The site on the ribosomal processing cysteine protease Prp from Spirochaetota posed a problem of mixed chemistry. Small and aliphatic side chains at the end of a helix led into a loop rich in polar and charged groups, with a strand and another helix close by. A binder had to cover the nonpolar surface while providing for the polar groups from which it displaced water. All structures and binding outcomes described here were computed, and none was measured.

The target sequence was: MIQIRIQTKRNEFVLEVEGHAGLGKKGEDILCASVSGMVQMLELGLLALAGLSEKNIEKKDGFLKLHCFFNQESDVLLKTFILSAKVLERQNPEKIKVFQIEKTVKQ

The starting binder, a 117-residue nanobody, was: EVQLVESGGGLVQTGGSLRLSCTASGSISDMLSMGWYRQVPGTQYELVAGINILGSKNYEDSVKGRFTISRDNAKNTLYLQMNSLKPEDTGMYYCAGLSLERRRQSWGQGTQVTVSS

Co-folded model of the target and the binder:
């Protein structure tokens, strides 16, 4: 199962995506490739347009975690990613799950 | 690959100014983005000011109106003009650039900015 977790705070968000590589089953390779492409596009946009630091990214096989500050560019990029992920979740409810969590952090 | 070297840090009093420079060992005209970062508590790096290949600039909210990013492609140098400095601006400032060819960020070693009360 592909799991997509978005935690939002006042000025920042954390995105975790796991299970989007190496599912190995027939038909699931297409879905994994789709999610992997979406994640790669988001990562590039965040890095190149929104000022994400590569040091705020943890990557390993079938897992991505990133911490990004909100600005005009990252807000739009994140919203677009969430919309796309929810469309895939609706089409594949047994294979993709999207979790959105608002997390409050004191100063 | 591309090496980035920061300079221009130092000790200043509140209200003072500094100009940071970041000189690259190669061309910066093909970088997707370049920026100035500082480390915040907890291992995170926050963009202070950035400029991308499309010419758009981003600033952290707390520095808007006080800091100005610019670059000189002919000199392969990125600048950060820091005006009206506050003690909260104290930190190690890093230059970083994202190369199109490598799709990886190169980072400098940092330059210290210290703002005294």

Residues were numbered sequentially along each chain, without an antibody numbering scheme. In the starting model, all three complementarity-determining regions (CDRs) took part, chiefly along the target's Leu47 to Glu54. The binder's framework contributed too: Tyr37 hydrogen bonded to the backbone of target Gly51, residues 44 to 46 met target Lys55, Asn56, His67 and Phe69, and Trp107 lay against target Ser53 and Lys55. Every swap was made in the binder, and each mutant was built from and compared with the reference, the best design up to that point.

The first mutant, methionine 31 to leucine in CDR1 with asparagine 58 to arginine in CDR2, was predicted to engage the target about as strongly as the reference did. Neither side chain at 31 made steady contact. Arg58 replaced a hydrogen bond to target Glu73 with a salt bridge and reached target Asn71, while binder Arg104 paired with target Glu54. Binder Ser33 and Tyr37, however, lost hydrogen bonds to the target backbone, perhaps offsetting these gains. The reference was retained.

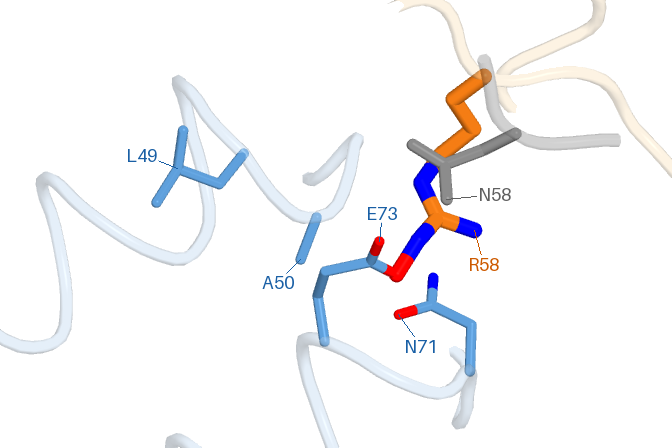
Asparagine 58 to arginine near target Asn71 and Glu73, with the old side chain in gray, the new one in orange and target residues in blue. The close-ups each come from a single predicted structure, whose polar contacts are dashed; only those that persist from model to model count as bonds in the text.

Set against the reference, asparagine 52 to tryptophan in CDR2 with glutamine 105 to arginine in CDR3 was expected to bind more weakly. Asn52 had rested against target Leu49, and Gln105 had hydrogen bonded to the backbone of target Leu52 and Glu54. The mutant could not be placed reliably, so its contacts were unknown; either larger side chain might have been hard to accommodate.

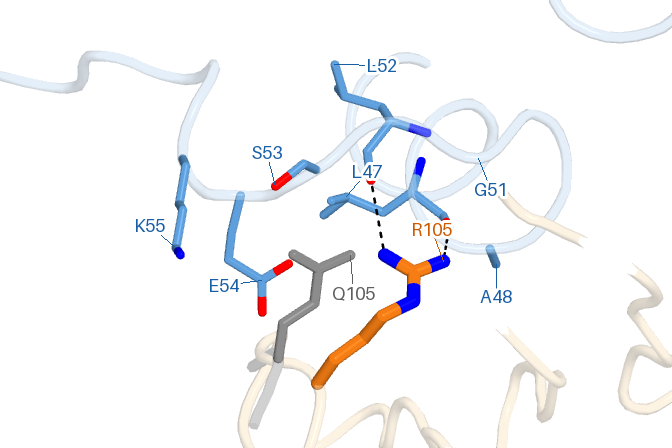
Glutamine 105 to arginine beside target Leu52, Ser53 and Glu54.

Leucine 32 to isoleucine in CDR1, combined with asparagine 52 to serine, gave a loss in predicted affinity. The original residues had touched target Ala48 and Leu49, respectively. Earlier branching at 32 or a shorter reach at 52 could have loosened that fit, but no dependable binding geometry emerged to distinguish them.

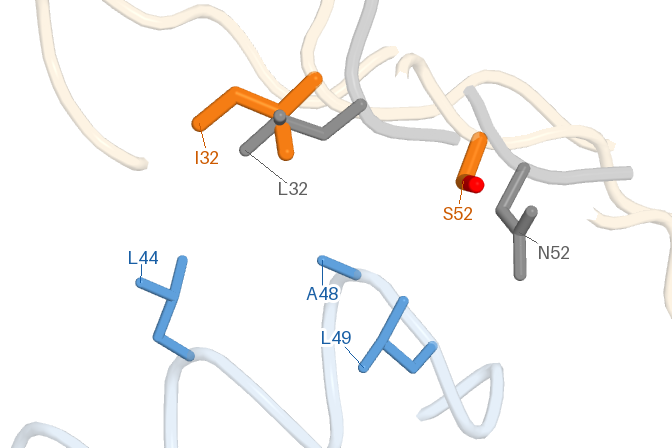
Asparagine 52 to serine and leucine 32 to isoleucine near target Ala48 and Leu49.

With asparagine 52 to glycine and asparagine 58 to histidine, modelled binding became worse. Glycine removed the side chain that had met target Leu49, and histidine put a ring in place of the amide bonded to target Glu73. The arrangement of the complex was uncertain, and neither swap could be blamed alone.

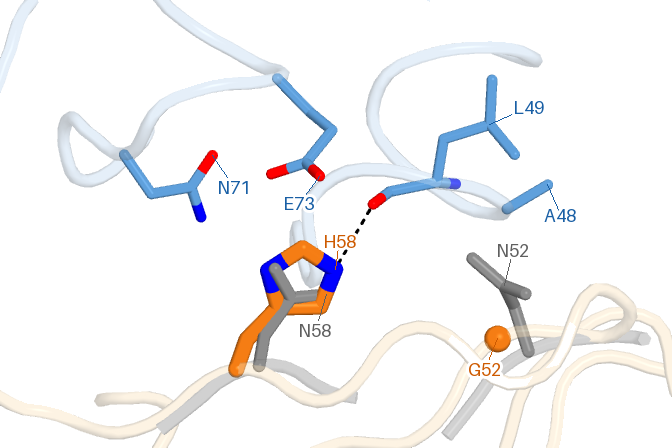
Asparagine 58 to histidine and asparagine 52 to glycine near target Leu49, Asn71 and Glu73.

Swapping arginine 104 to glycine in CDR3 left a design expected to bind much like the reference. Both residues only grazed target Glu54, suggesting that the arginine had contributed little. Binder Asn58 gained a hydrogen bond to the backbone of target Leu49, without evident benefit, and the swap was not kept.

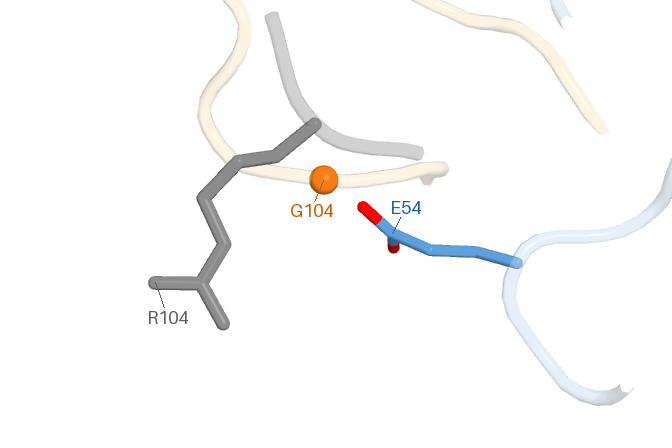
Arginine 104 to glycine beside target Glu54.

Leucine 98 to asparagine with glutamine 105 to arginine, both in CDR3, appeared to leave computed affinity lower. Leu98 had covered target Leu47 and Ala48, a nonpolar surface that offers an amide little in return for its lost water. That explanation remained tentative, since the backbone-binding Gln105 was also removed and the mutant had no trustworthy placement.

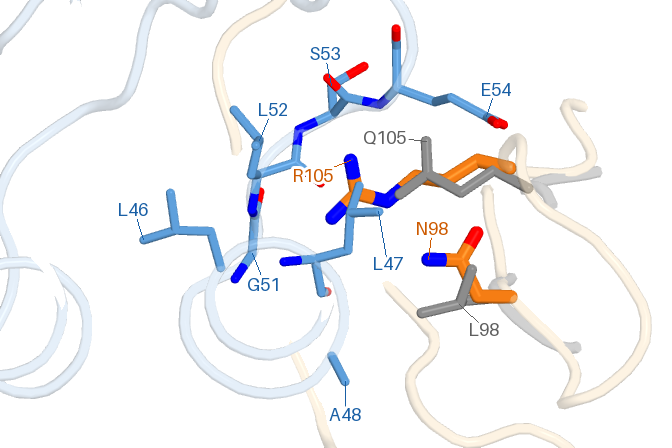
Glutamine 105 to arginine and leucine 98 to asparagine, laid onto the earlier design's pose near target Leu47, Ala48, Leu52 and Glu54.

Asparagine 58 to arginine, by itself, was predicted to engage the target about as strongly as the reference did. Salt bridges again formed from Arg58 to target Glu73 and from binder Arg104 to target Glu54, while binder Leu32 left target Ala48 and Tyr37 lost its hydrogen bond. Charged groups are costly to dehydrate, which may also explain why the ion pairs brought no net gain. The reference stood.

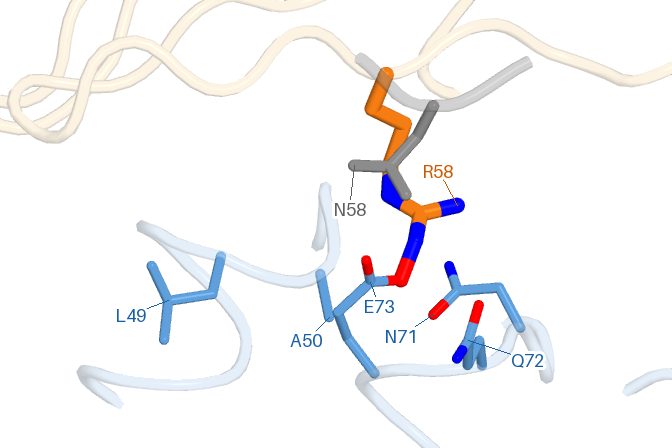
Asparagine 58 to arginine near target Asn71, Gln72 and Glu73.

Compared with the reference, asparagine 52 to tryptophan with glutamine 105 to threonine was a weaker binder in the prediction. No reliable complex was obtained. Threonine was probably too short to reproduce the glutamine's bonds to the target backbone, although the bulky indole introduced near target Leu49 could equally have been responsible.

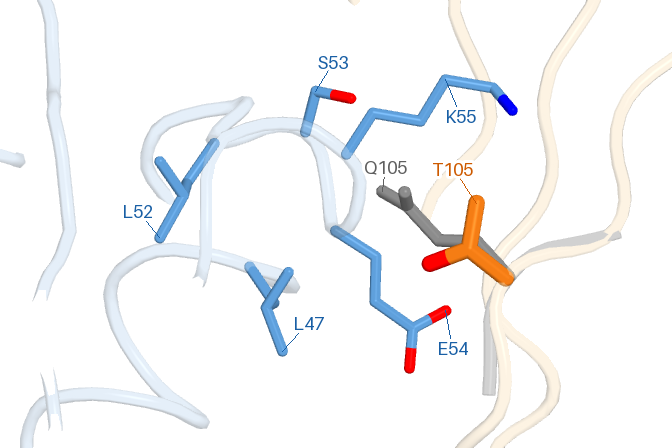
Glutamine 105 to threonine, laid onto the earlier design's pose beside target Leu52, Ser53 and Glu54.

Asparagine 58 to leucine gave a large gain in predicted affinity. The hydrogen bond to target Glu73 was given up, and the leucine settled against target Ala50. Binder Ile53 now met target Ala48 and formed a backbone-to-backbone hydrogen bond with it, while binder Leu32 lost its contact there and Ser33 its bond to target Leu47. Nonpolar contact at 58 apparently seated CDR2 against the helix better than asparagine or arginine bonding to the glutamate had. This mutant became the reference.

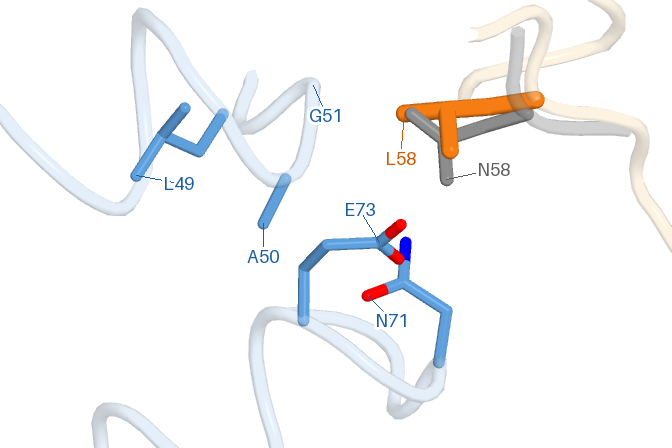
Asparagine 58 to leucine near target Leu49, Ala50, Gly51 and Glu73.

With arginine 103 to aspartate and arginine 104 to asparagine in CDR3, modelled binding became much worse, and the binder's position could not be established. The old contacts did not explain this: Arg103 had no steady partner, and Arg104 only brushed target Glu54. Shifting the loop toward negative charge near that glutamate was one possible cause.

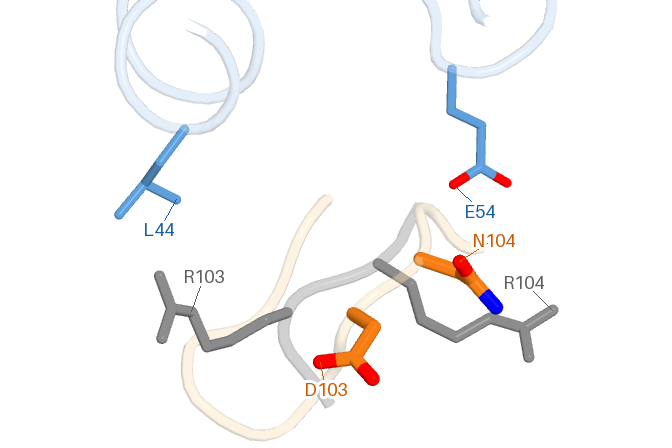
Arginine 104 to asparagine and arginine 103 to aspartate, shown with target Leu44 and Glu54.

Swapping asparagine 52 to leucine and isoleucine 53 to tyrosine in CDR2 produced a binder expected to be weaker. In the reference, Asn52 by now also hydrogen bonded to the backbone of target Leu49. Leucine preserved the side-chain contact but could not make that bond, while Tyr53 retained the isoleucine's contacts with target Ala48 and Leu49. The missing bond was a plausible cause, though a cost from the larger ring could not be excluded.

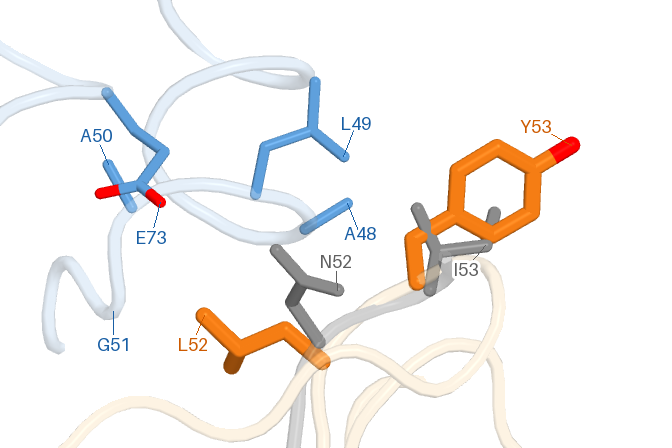
Asparagine 52 to leucine and isoleucine 53 to tyrosine near target Ala48 and Leu49.

Asparagine 52 to arginine with leucine 58 to glycine appeared to leave computed affinity far lower. The pair removed both the amide bonded to target Leu49 and the side chain covering target Ala50. With no credible model of the complex, the loss could not be divided between them.

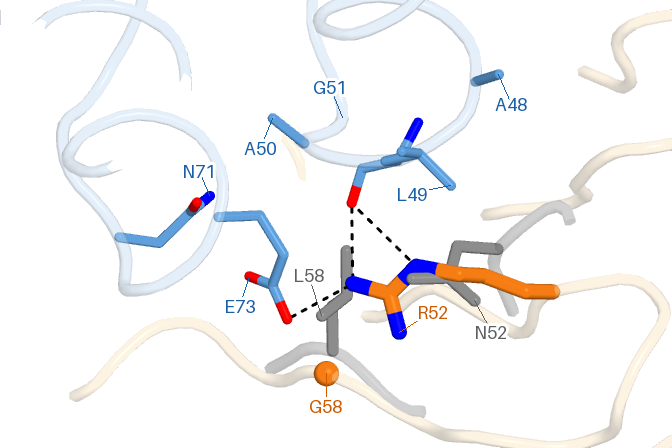
Asparagine 52 to arginine and leucine 58 to glycine near target Leu49, Ala50 and Glu73.

The mutant carrying isoleucine 53 to valine and serine 56 to lysine, both in CDR2, was predicted to engage the target more strongly than the reference did. Valine kept the backbone bond and the contacts with target Ala48 and Leu49. Where Ser56 had lacked a steady partner, lysine hydrogen bonded to target Gln72 and formed a salt bridge with target Glu73. It was the likelier contributor, engaging the glutamate while Leu58 stayed in place, but was not tested alone. Both swaps were carried forward.

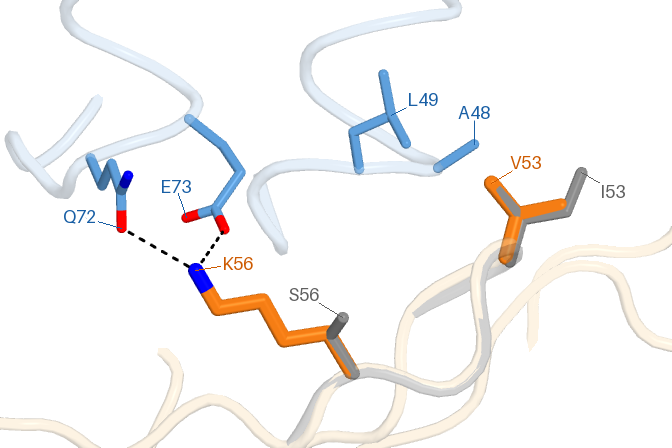
Isoleucine 53 to valine and serine 56 to lysine near target Ala48, Leu49, Gln72 and Glu73.

Against this reference, isoleucine 28 to leucine in CDR1 with leucine 100 to lysine in CDR3 was expected to bind more tightly. Neither position made steady target contact before or after. Framework Gln44 gained contact with target Phe69, but the interface offered no clear explanation. Both swaps entered the reference.

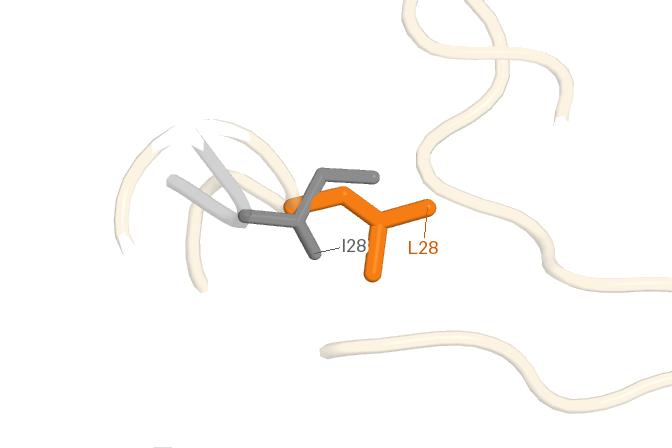
Isoleucine 28 to leucine, with no target residue close enough to be drawn.

Asparagine 52 to lysine gave a large loss in predicted affinity. The lysine still touched target Leu49 and gained a salt bridge with target Glu73, but the bond to the Leu49 backbone disappeared. Binder Val53 also lost its hold on target Ala48, backbone bond included, and binder Leu54 left target Leu49. This isolated swap suggested that the compact amide positioned its CDR2 neighbours, a role consistent with the losses in every earlier mutant that replaced it.

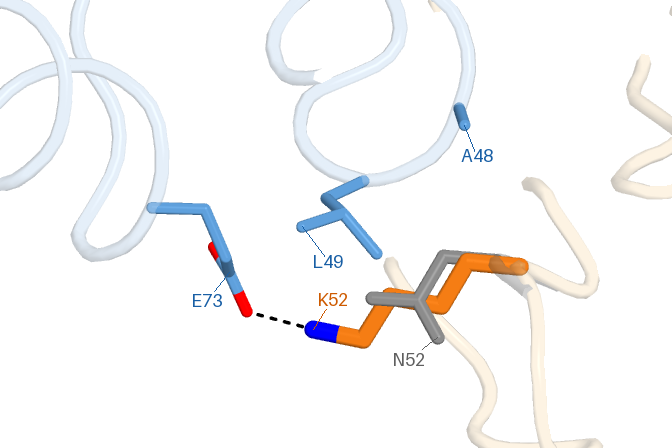
Asparagine 52 to lysine near target Ala48, Leu49 and Glu73.

With glutamine 105 to valine, modelled binding became much worse, and no convincing placement was found. A short, branched hydrocarbon could not supply the side-chain hydrogen bonding that Gln105 had offered the backbone of target Leu52 and Glu54. Since the mutants with arginine and threonine here had also fared poorly, albeit with second swaps, both reach and amide chemistry probably mattered.

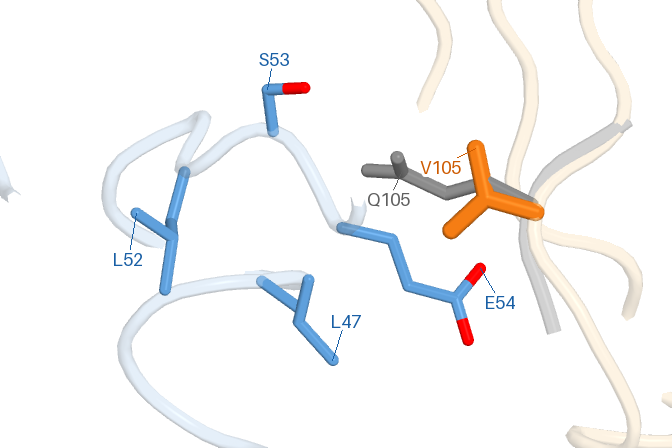
Glutamine 105 to valine, laid onto the earlier design's pose beside target Leu52, Ser53 and Glu54.

Swapping asparagine 52 to methionine and lysine 56 to glutamine produced a binder expected to be far weaker. Methionine lay against target Leu49 and Gly51 without the backbone hydrogen bond. Gln56 only skimmed target Leu49 and Glu73, losing the salt bridge and the bond to target Gln72. Either loss of polar anchoring could have contributed, and the reference was retained.

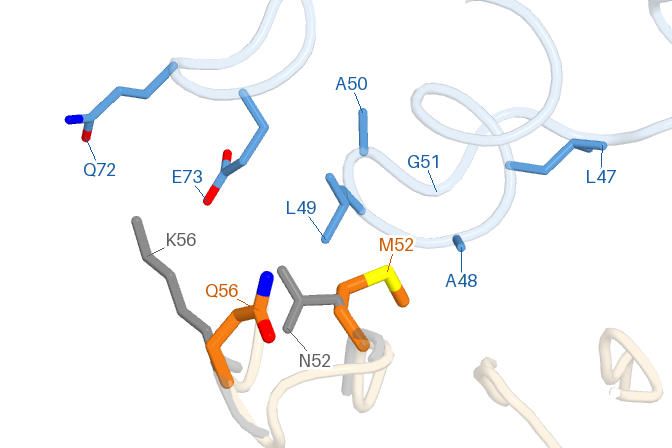
Asparagine 52 to methionine and lysine 56 to glutamine near target Leu49, Gly51, Gln72 and Glu73.

The best design overall therefore carried isoleucine 28 to leucine, isoleucine 53 to valine, serine 56 to lysine, asparagine 58 to leucine and leucine 100 to lysine. It was predicted to bind far better than the starting nanobody, and its interface was modelled with confidence.

Its sequence was: EVQLVESGGGLVQTGGSLRLSCTASGSLSDMLSMGWYRQVPGTQYELVAGINVLGKKLYEDSVKGRFTISRDNAKNTLYLQMNSLKPEDTGMYYCAGLSKERRRQSWGQGTQVTVSS

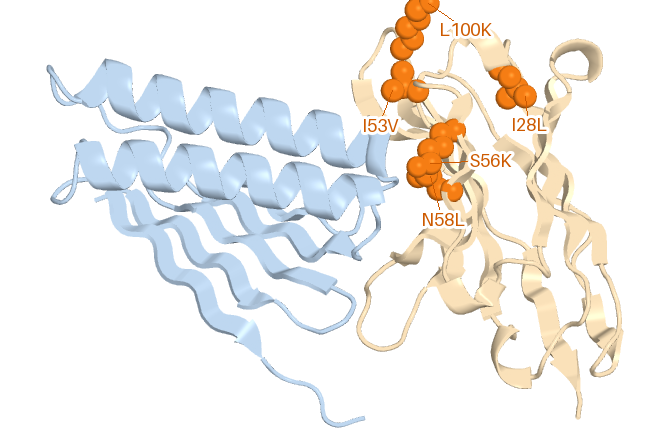
The whole final complex, with the target in pale blue, the binder in pale orange and side chains that differ from the start as orange spheres.

Taken together, the predictions favored aliphatic cover for the target's Leu47 to Ala50, supplied by binder Val53, Leu54, Leu98 and, on the clearest evidence, Leu58. They favored amides facing the target's exposed backbone, with binder Asn52 at target Leu49 and binder Gln105 at target Leu52 and Glu54. Target Gln72 and Glu73 appeared best served by a lysine at binder position 56. Framework Tyr37, Gln44, Tyr45, Glu46 and Trp107 completed the interface, although their requirements were untested, and the benefit of Leu28 with Lys100 remained unexplained. The predictions argued against replacing Asn52 or Gln105, against the aspartate and asparagine pair at 103 and 104, and against pursuing a salt bridge to target Glu73 from binder positions 52 or 58, where it came at the expense of hydrogen bonds to the target backbone.